User: The target is a bacterial alpha/beta hydrolase: MAFANVNGQKIFYKDSGGRGPAVVLAHGFLMDSSMFDAQVAALSDKFRVVTWDERGFGQTEYDGKPFTYWDSANDCLALMTHLGIDSAVVGGMSQGGFLSLRAALTAPERVRALVLIDTAADNDGPEILAGYRQMVDTWVTHGPVDDLVNIIANIIIADERENPKWIAKWKARPKEAMVHPSGCLLERDDISARLGEIACPAIIIHGTNDTAISAERAEALRKGLRNAGDIVWVQGAAHAANLTHPHAVNPPLRAFLERVA

The starting nanobody, numbered sequentially along its chain, is: DVQLVESGGGLVQPGGSLRLSCAASGFTSTINRMGWFRQAPGKEREFIGAIFWSSGLPFYAVSEKGRFTISRDNSKNTLYLQMNSLRPEDTAVYYCAAITPGNAYPFLYNYWGQGTLVTVSS

Here is the predicted structure of the unmutated complex.
């Protein structure tokens, strides 16, 4: 575990090391790099797996200013440079996928392939975004109260063993820390029209019970990308399929990485 | 059939108070949240506040300045909005709304009442 000073931020990361091809994974909203521990364990025998904490989450010490997923994409690329990684498989879950797609648009020569877990290229419509804004306002005003965090945990994770661990992490942070990361999330641009610019291979992995990003949006992502295979549907998984269903996620992910890396 | 029925609207003078009620019936599952919205003529629908049904914990729009209080009576499946120090700007149709567990869009209110008109004028 280490820190990298890149783009004016102190980025926390973990690097499995070794000489294999690099795989760089970014977590979802309210998560941290530890959500990939099962992937690190399954892949580090053959791949150099890098996981990192995005601005506003985990152990990353960021400048406290507004940012976008384009800035997060540049953080990912700058971390790769810091680690001596010229190109990698880049991916993540949900917001990690948002920034990974943007990294592929920004520096296609640096992104060998994409791993897209429970993610999309578009944004929600106005009514749904208003609901998410209401949730954020509640969190910032009243804190991560039990009623709210139980709803959010069941949207993202939906696992009796994992939910309490993540809720405890959320309650341990200042409630105001959500302001700029939530602004990044809710105000993100729709890049659906630019998916055709991405030529690298992609694997799409999606939970069948994901209510945060619908199956239709996962299909739109697949159809928009030039080189995506069939979606790997994870039966029974919610929004964090790699965390809750690693036995279903890890084999097809490994097979994909062996083909493209 | 799920129904939300608002009552208690009417004409009130500036500075006055009014209490709105919303009776919920026909729900086959537990209600997660119920809330109040309003729509003034020519404006978009505006969130006022809501209550987590199980705990009774209310929460309010950031713009709300403490004149309104949300409560509920769990035994009657009824939501309340107490409005004090009313102003002409509070004139609107007031809507009750609810979210139940298992909604595909867990932050989208999927049940709505027909609304009750509140008019604040001298």
């Amino acid at each position: 575990m280490a820190f990298a000073n890149v783009n004016g931020q102190k980025i926390f990361y973990k690097d499995s090391g070794g000489r294999g091809p690099a795989v760089v994974l970014a977590h979802g909203f309210l998560m941290d790099s530890s959500m990939f521990d099962a992937q690190v364990a399954a892949l580090s025998d053959k791949f150099r797996v890098v996981t990192w904490d995005e601005r506003g989450f985990g152990q990353t010490e960021y400048d406290g200013k507004p940012f976008t997923y384009w800035d997060s994409a540049n953080d990912c690329l700058a971390l790769m440079t810091h680690l001596g990684i010229d190109s990698a498989v880049v991916g993540g879950m949900s917001q990690g996928g948002f920034l990974s797609l943007r990294a592929a648009l920004t520096a296609p020569e640096r992104v060998r392939a994409l791993v897209l877990i429970d993610t999309a290229a578009d944004n929600d419509g106005p009514e749904i975004l208003a609901g998410y804004r209401q949730m954020v306002d509640t969190w910032v005003t009243h804190g991560p109260v039990d009623d709210l965090v139980n709803i959010i945990a069941n949207i993202i994770i939906a696992d009796e063993r994992e939910n309490p661990k993540w809720i405890a992490k959320w309650k341990a942070r200042p409630k105001e820390a959500m302001v700029h990361p939530s602004g990044c999330l809710l105000e993100r641009d729709d890049i659906s029209a630019r998916l055709g610019e991405i030529a690298c291979p992609a694997i799409i992995i999606h939970g069948t019970n994901d209510t945060a990003i619908s199956a239709e949006r996962a299909e739109a992502l697949r159809k928009g990308l030039r080189n995506a295979g069939d979606i790997v549907w994870v039966q029974g998984a919610a929004h964090a399929a790699n965390l809750t269903h690693p036995h279903a996620v890890n084999p097809p992910l490994r097979a994909f990485l062996e083909r493209v890396a | 059939d799920v129904q939300l029925v608002e009552s208690g609207g009417g004409l009130v003078q500036p500075g006055g108070s009014l209490r709105l009620s919303c009776a919920a019936s026909g729900f086959t599952s537990t209600i997660n949240r119920m809330g109040w919205f309003r729509q003034a003529p020519g404006k978009e629908r505006e969130f006022i506040g809501a209550i987590f049904w199980s705990s009774g914990l209310p929460f309010y729009a950031v713009s709300e300045k403490g004149r309104f209080t949300i409560s509920r009576d769990n035994s009657k499946n009824t939501l309340y909005l107490q409005m004090n120090s009313l102003r002409p700007e509070d004139t609107a149709v007031y809507y009750c709304a609810a979210i139940t567990p298992g909604n595909a869009y867990p932050f989208l209110y999927n049940y709505w009442g027909q609304g009750t008109l509140v008019t604040v004028s001298s």

Expert: All structures and binding effects here are computed predictions, not measurements.

User: Say whether mutating the binder's R to I at position 33 and N to S at position 103 raises binding.

Expert: It does, by a large predicted margin. In CDR1, R33 only grazes the target's I151, whereas I33 rests against it, plausibly because a nonpolar side chain suits this greasy helix face. Position 103 in CDR3 has no steady contact before or after, but neither mutation is tested alone. Both enter the working design.

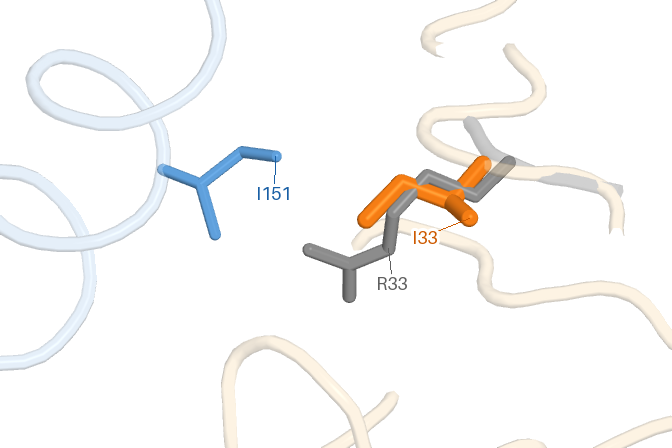
R to I at position 33 beside target I151, with the old side chain gray, the new one orange and target residues blue. Only one of the repeated predictions is pictured each time, with dashes for its possible hydrogen bonds; the discussion ignores those that don't recur across predictions.

User: Does the variant with A to K at position 104 lose affinity?

Expert: No, it gains predicted affinity, and the mutation is kept. This CDR3 residue's contact with target T211 actually fades, but binder I33 and F59 now reach target M135, and binder F107 meets target Y132. The benefit may therefore come indirectly, from how the nanobody sits.

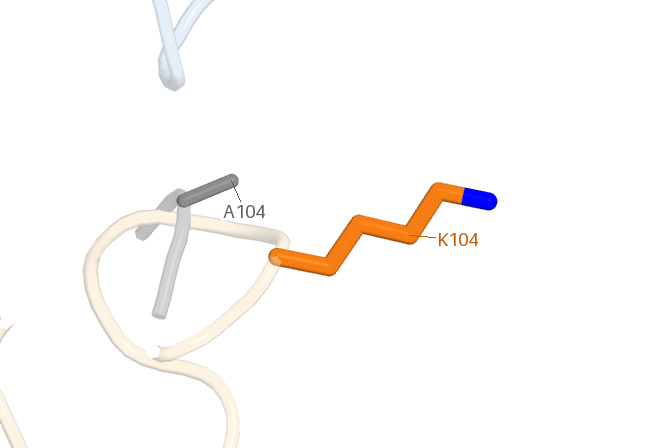
A to K at position 104, with the old binder laid onto the new pose.

User: Determine whether binding rises after N to P at position 32.

Expert: No, predicted binding stays about flat, so N32 remains. This CDR1 asparagine lies against target I151, which proline hardly reaches, suggesting that asparagine's contact contributes little.

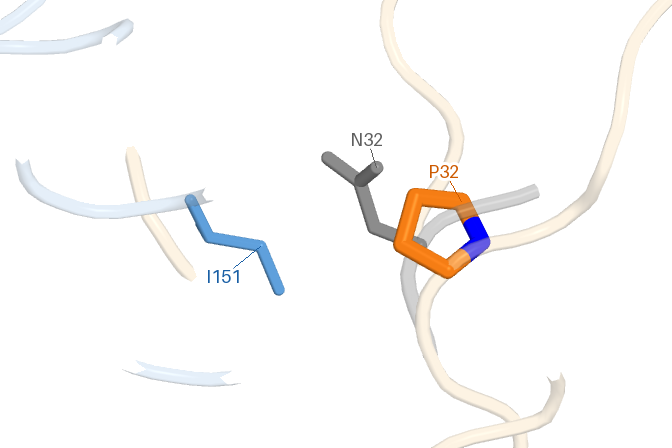
N to P at position 32, with target I151.

User: Tighter or looser after F to Q at position 59 and K to S at position 104?

Expert: Looser in the prediction, and neither is kept. In CDR2, Q59 retains contact with target T138 and hydrogen-bonds to H142, but loses M135, as does binder I33. S104 only brushes target T211 and A212. New hydrogen bonds may not repay the lost nonpolar contact, though the mutations' effects can't be separated.

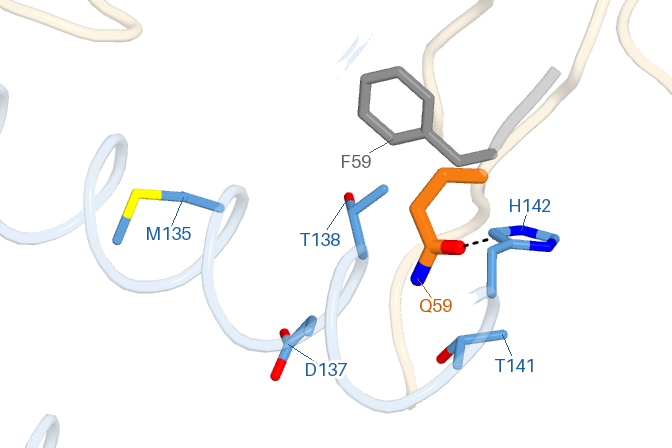
F to Q at position 59, with target M135, T138 and H142.

User: Give a verdict on F to Y at position 107: tighter, looser, or the same?

Expert: Much looser, as modelled, so F107 stays. This CDR3 ring nestles among the target's helical residues G131, Y132, M135, I151, I152 and I155. Tyrosine loses I151 and I152, probably because its hydroxyl is costly to bury in such nonpolar surroundings.

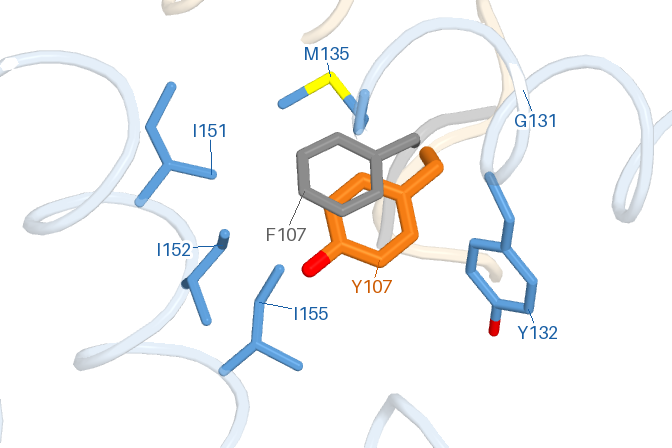
F to Y at position 107, with target M135, I151, I152 and I155.

User: Do N to G at position 32 and P to I at position 106 raise binding?

Expert: They don't; they sharply lower predicted binding and are dropped. G32 loses target I151. In CDR3, P106 spans target Y132, I155, T211 and A212, while isoleucine leaves the loop residues T211 and A212 for M135, I151 and I152. It may compete there with binder F107, though glycine could share the blame.

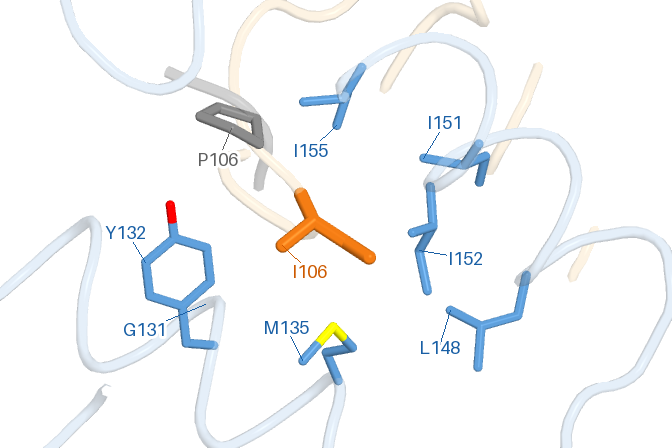
P to I at position 106, with target Y132, M135, I151, I152 and I155.

User: Does the variant with P to R at position 58 and Y to L at position 105 lose affinity?

Expert: Yes, much predicted affinity is lost, and neither mutation stays. R58 in CDR2 makes a backbone hydrogen bond to target H142, and L105 in CDR3 keeps target I128 while adding T211. However, binder N32 and I33 both lose target I151, and I33 also loses M135. Disengaging CDR1 may outweigh the gains, and either mutation could be responsible.

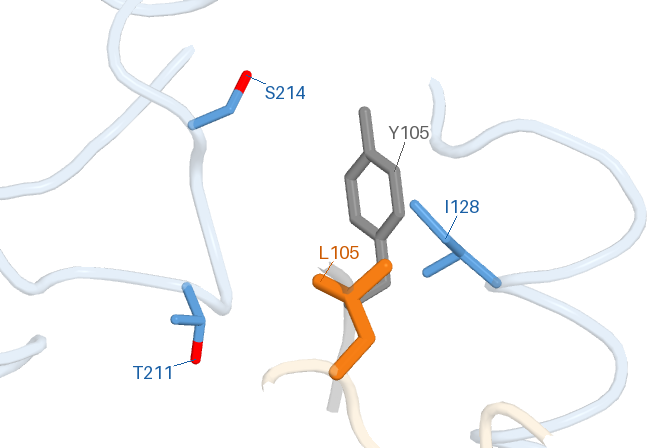
Y to L at position 105, with target I128, T211 and S214.

User: Determine whether binding rises after F to W at position 107.

Expert: No, computed binding stays roughly level, so F107 remains. Tryptophan keeps the same target neighbors and adds L148. The site seems to accept a larger, mostly nonpolar ring without rewarding it.

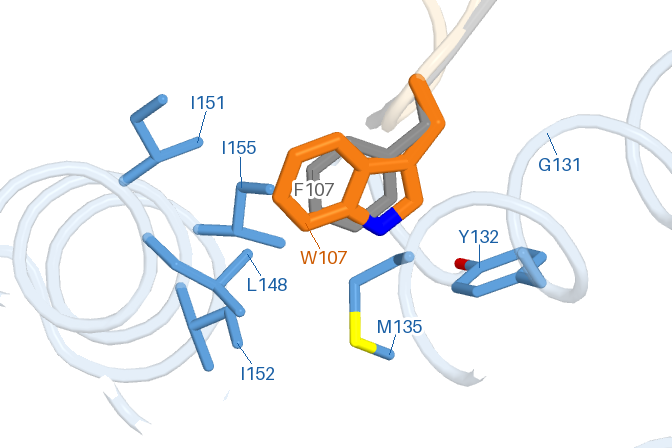
F to W at position 107, with target Y132, M135, L148 and I151.

User: Tighter or looser after N to L at position 32?

Expert: Tighter, by prediction, and L32 joins the working design. Both residues lean on target I151, so the gain probably reflects a better chemical match: leucine offers a hydrocarbon surface in place of a polar amide, with a reach that proline lacks.

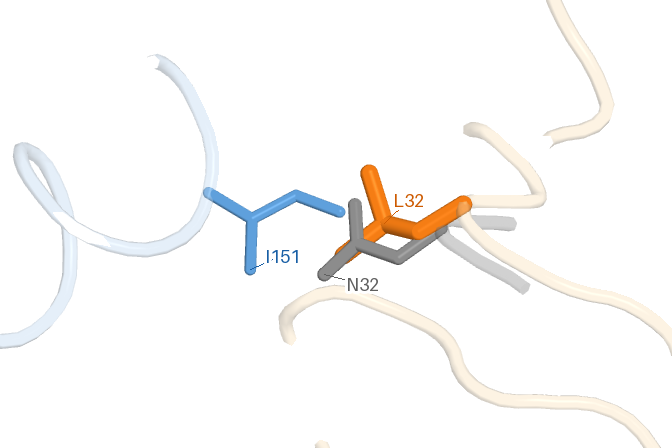
N to L at position 32, with target I151.

User: What is the verdict on P to G at position 106 with F to W at position 107: tighter, looser, or the same?

Expert: Looser, as predicted by the modelling, and neither is adopted. G106 loses target Y132 and A212 and only skims I155 and T211. W107 hydrogen-bonds to target Q134 but gives up I152 and I155. Since tryptophan alone is about neutral in the earlier working design, losing proline's ring and rigidity is the likelier cause, though glycine isn't tested alone.

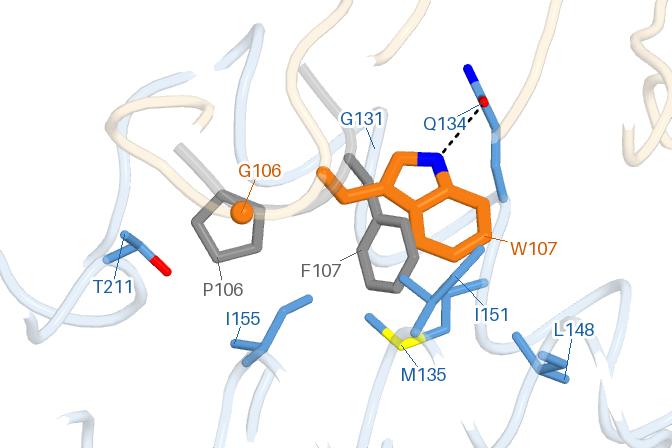
P to G at position 106 and F to W at position 107, with target Q134, M135, I155 and T211.

User: Say whether S to Y at position 54 with P to M at position 106 raises binding.

Expert: It doesn't; expected binding falls steeply, and both are discarded. Position 54 in CDR2 has only glancing contact with target D147 either way. M106 trades target T211 and A212 for M135 and I152, while binder F107 loses target Y132. The resemblance to isoleucine points toward position 106 without isolating it.

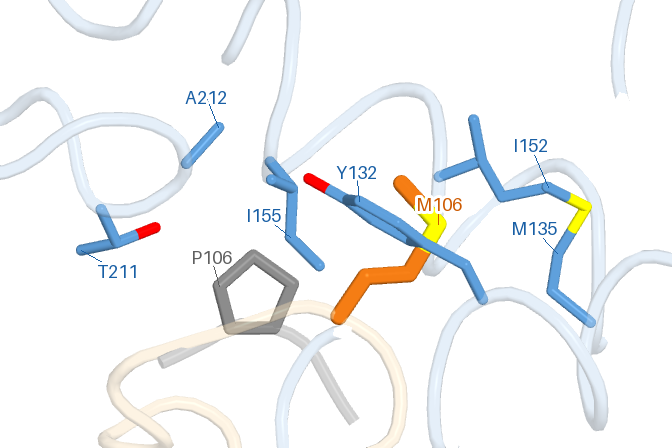
P to M at position 106, with target Y132, M135, T211 and A212.

User: With L32 in place, does the F to Y variant at position 107 lose affinity?

Expert: Yes, the predicted loss is again large, and F107 is retained. Tyrosine keeps target G131 and M135 and picks up Q134, but loses Y132, L148, I151, I152 and I155. This again suggests that the hydroxyl is unwelcome in the nonpolar patch.

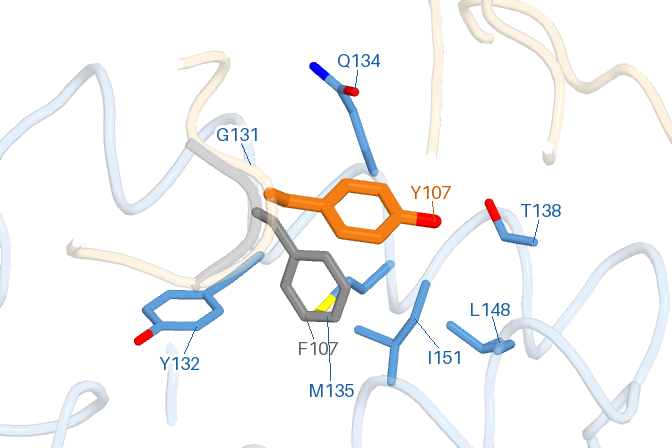
F to Y at position 107, with target G131, Q134, M135 and I151.

User: Determine whether binding rises after Y to F at position 105.

Expert: No, it falls greatly in the prediction, so Y105 stays. Phenylalanine keeps target I128 and adds Y132, but binder I33 and F59 lose target M135, and binder P106 loses target T211. Y105 shows no hydrogen bond to the target, so the contacts don't explain why its hydroxyl matters so much.

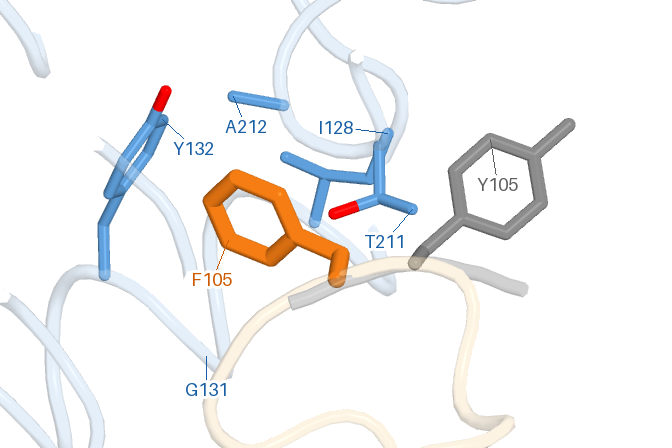
Y to F at position 105, with target I128, Y132 and T211.

User: Tighter or looser after P to V at position 106?

Expert: Far looser, as computed, so proline stays. Valine holds target Y132 and I155 but exchanges T211 and A212 for M135, which binder I33 and F59 both lose. This lone mutation suggests that proline itself matters, perhaps by fixing the bend of CDR3.

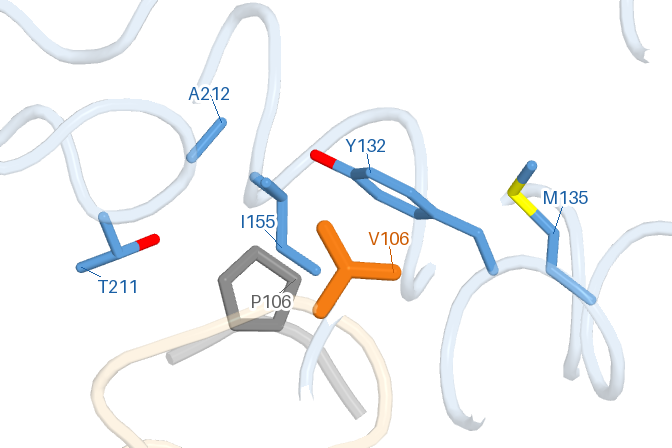
P to V at position 106, with target Y132, M135, I155, T211 and A212.

User: Which design comes out best overall?

Expert: The working design with N to L at position 32, R to I at position 33, N to S at position 103 and A to K at position 104 is predicted to bind far better than the start, with a confidently modelled interface.

Its sequence is: DVQLVESGGGLVQPGGSLRLSCAASGFTSTILIMGWFRQAPGKEREFIGAIFWSSGLPFYAVSEKGRFTISRDNSKNTLYLQMNSLRPEDTAVYYCAAITPGSKYPFLYNYWGQGTLVTVSS

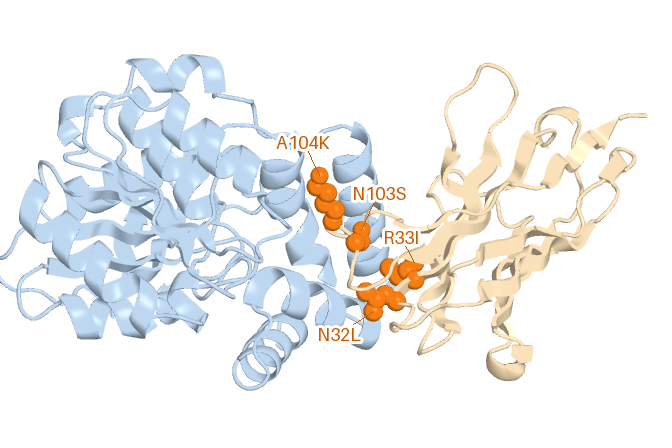
The final complex, with the target pale blue, the binder pale orange and side chains that differ from the start as orange spheres.

User: What does this target want from a binder?

Expert: The predictions favor nonpolar cover for the target's helices around M135, I151 and I155. On the binder, that means phenylalanine at 107, with tryptophan tolerated as a lone change, and proline at 106 bridging to the target's T211 and A212. They also favor leucine at 32, tyrosine at 105 and lysine at 104, although lysine makes little direct contact.

Binder I33 and F59 are never mutated alone, but every variant predicted to be weaker loses contact between target M135 and one or both. Around this core, binder F47, F52, L57, V62 and L108 add nonpolar surface, and S55 hydrogen-bonds to target D147.

The predictions disfavor tyrosine at 107, phenylalanine at 105 and every variant that replaces P106. Extra hydrogen bonds to target Q134 or H142 don't appear to make up for a disturbed nonpolar core.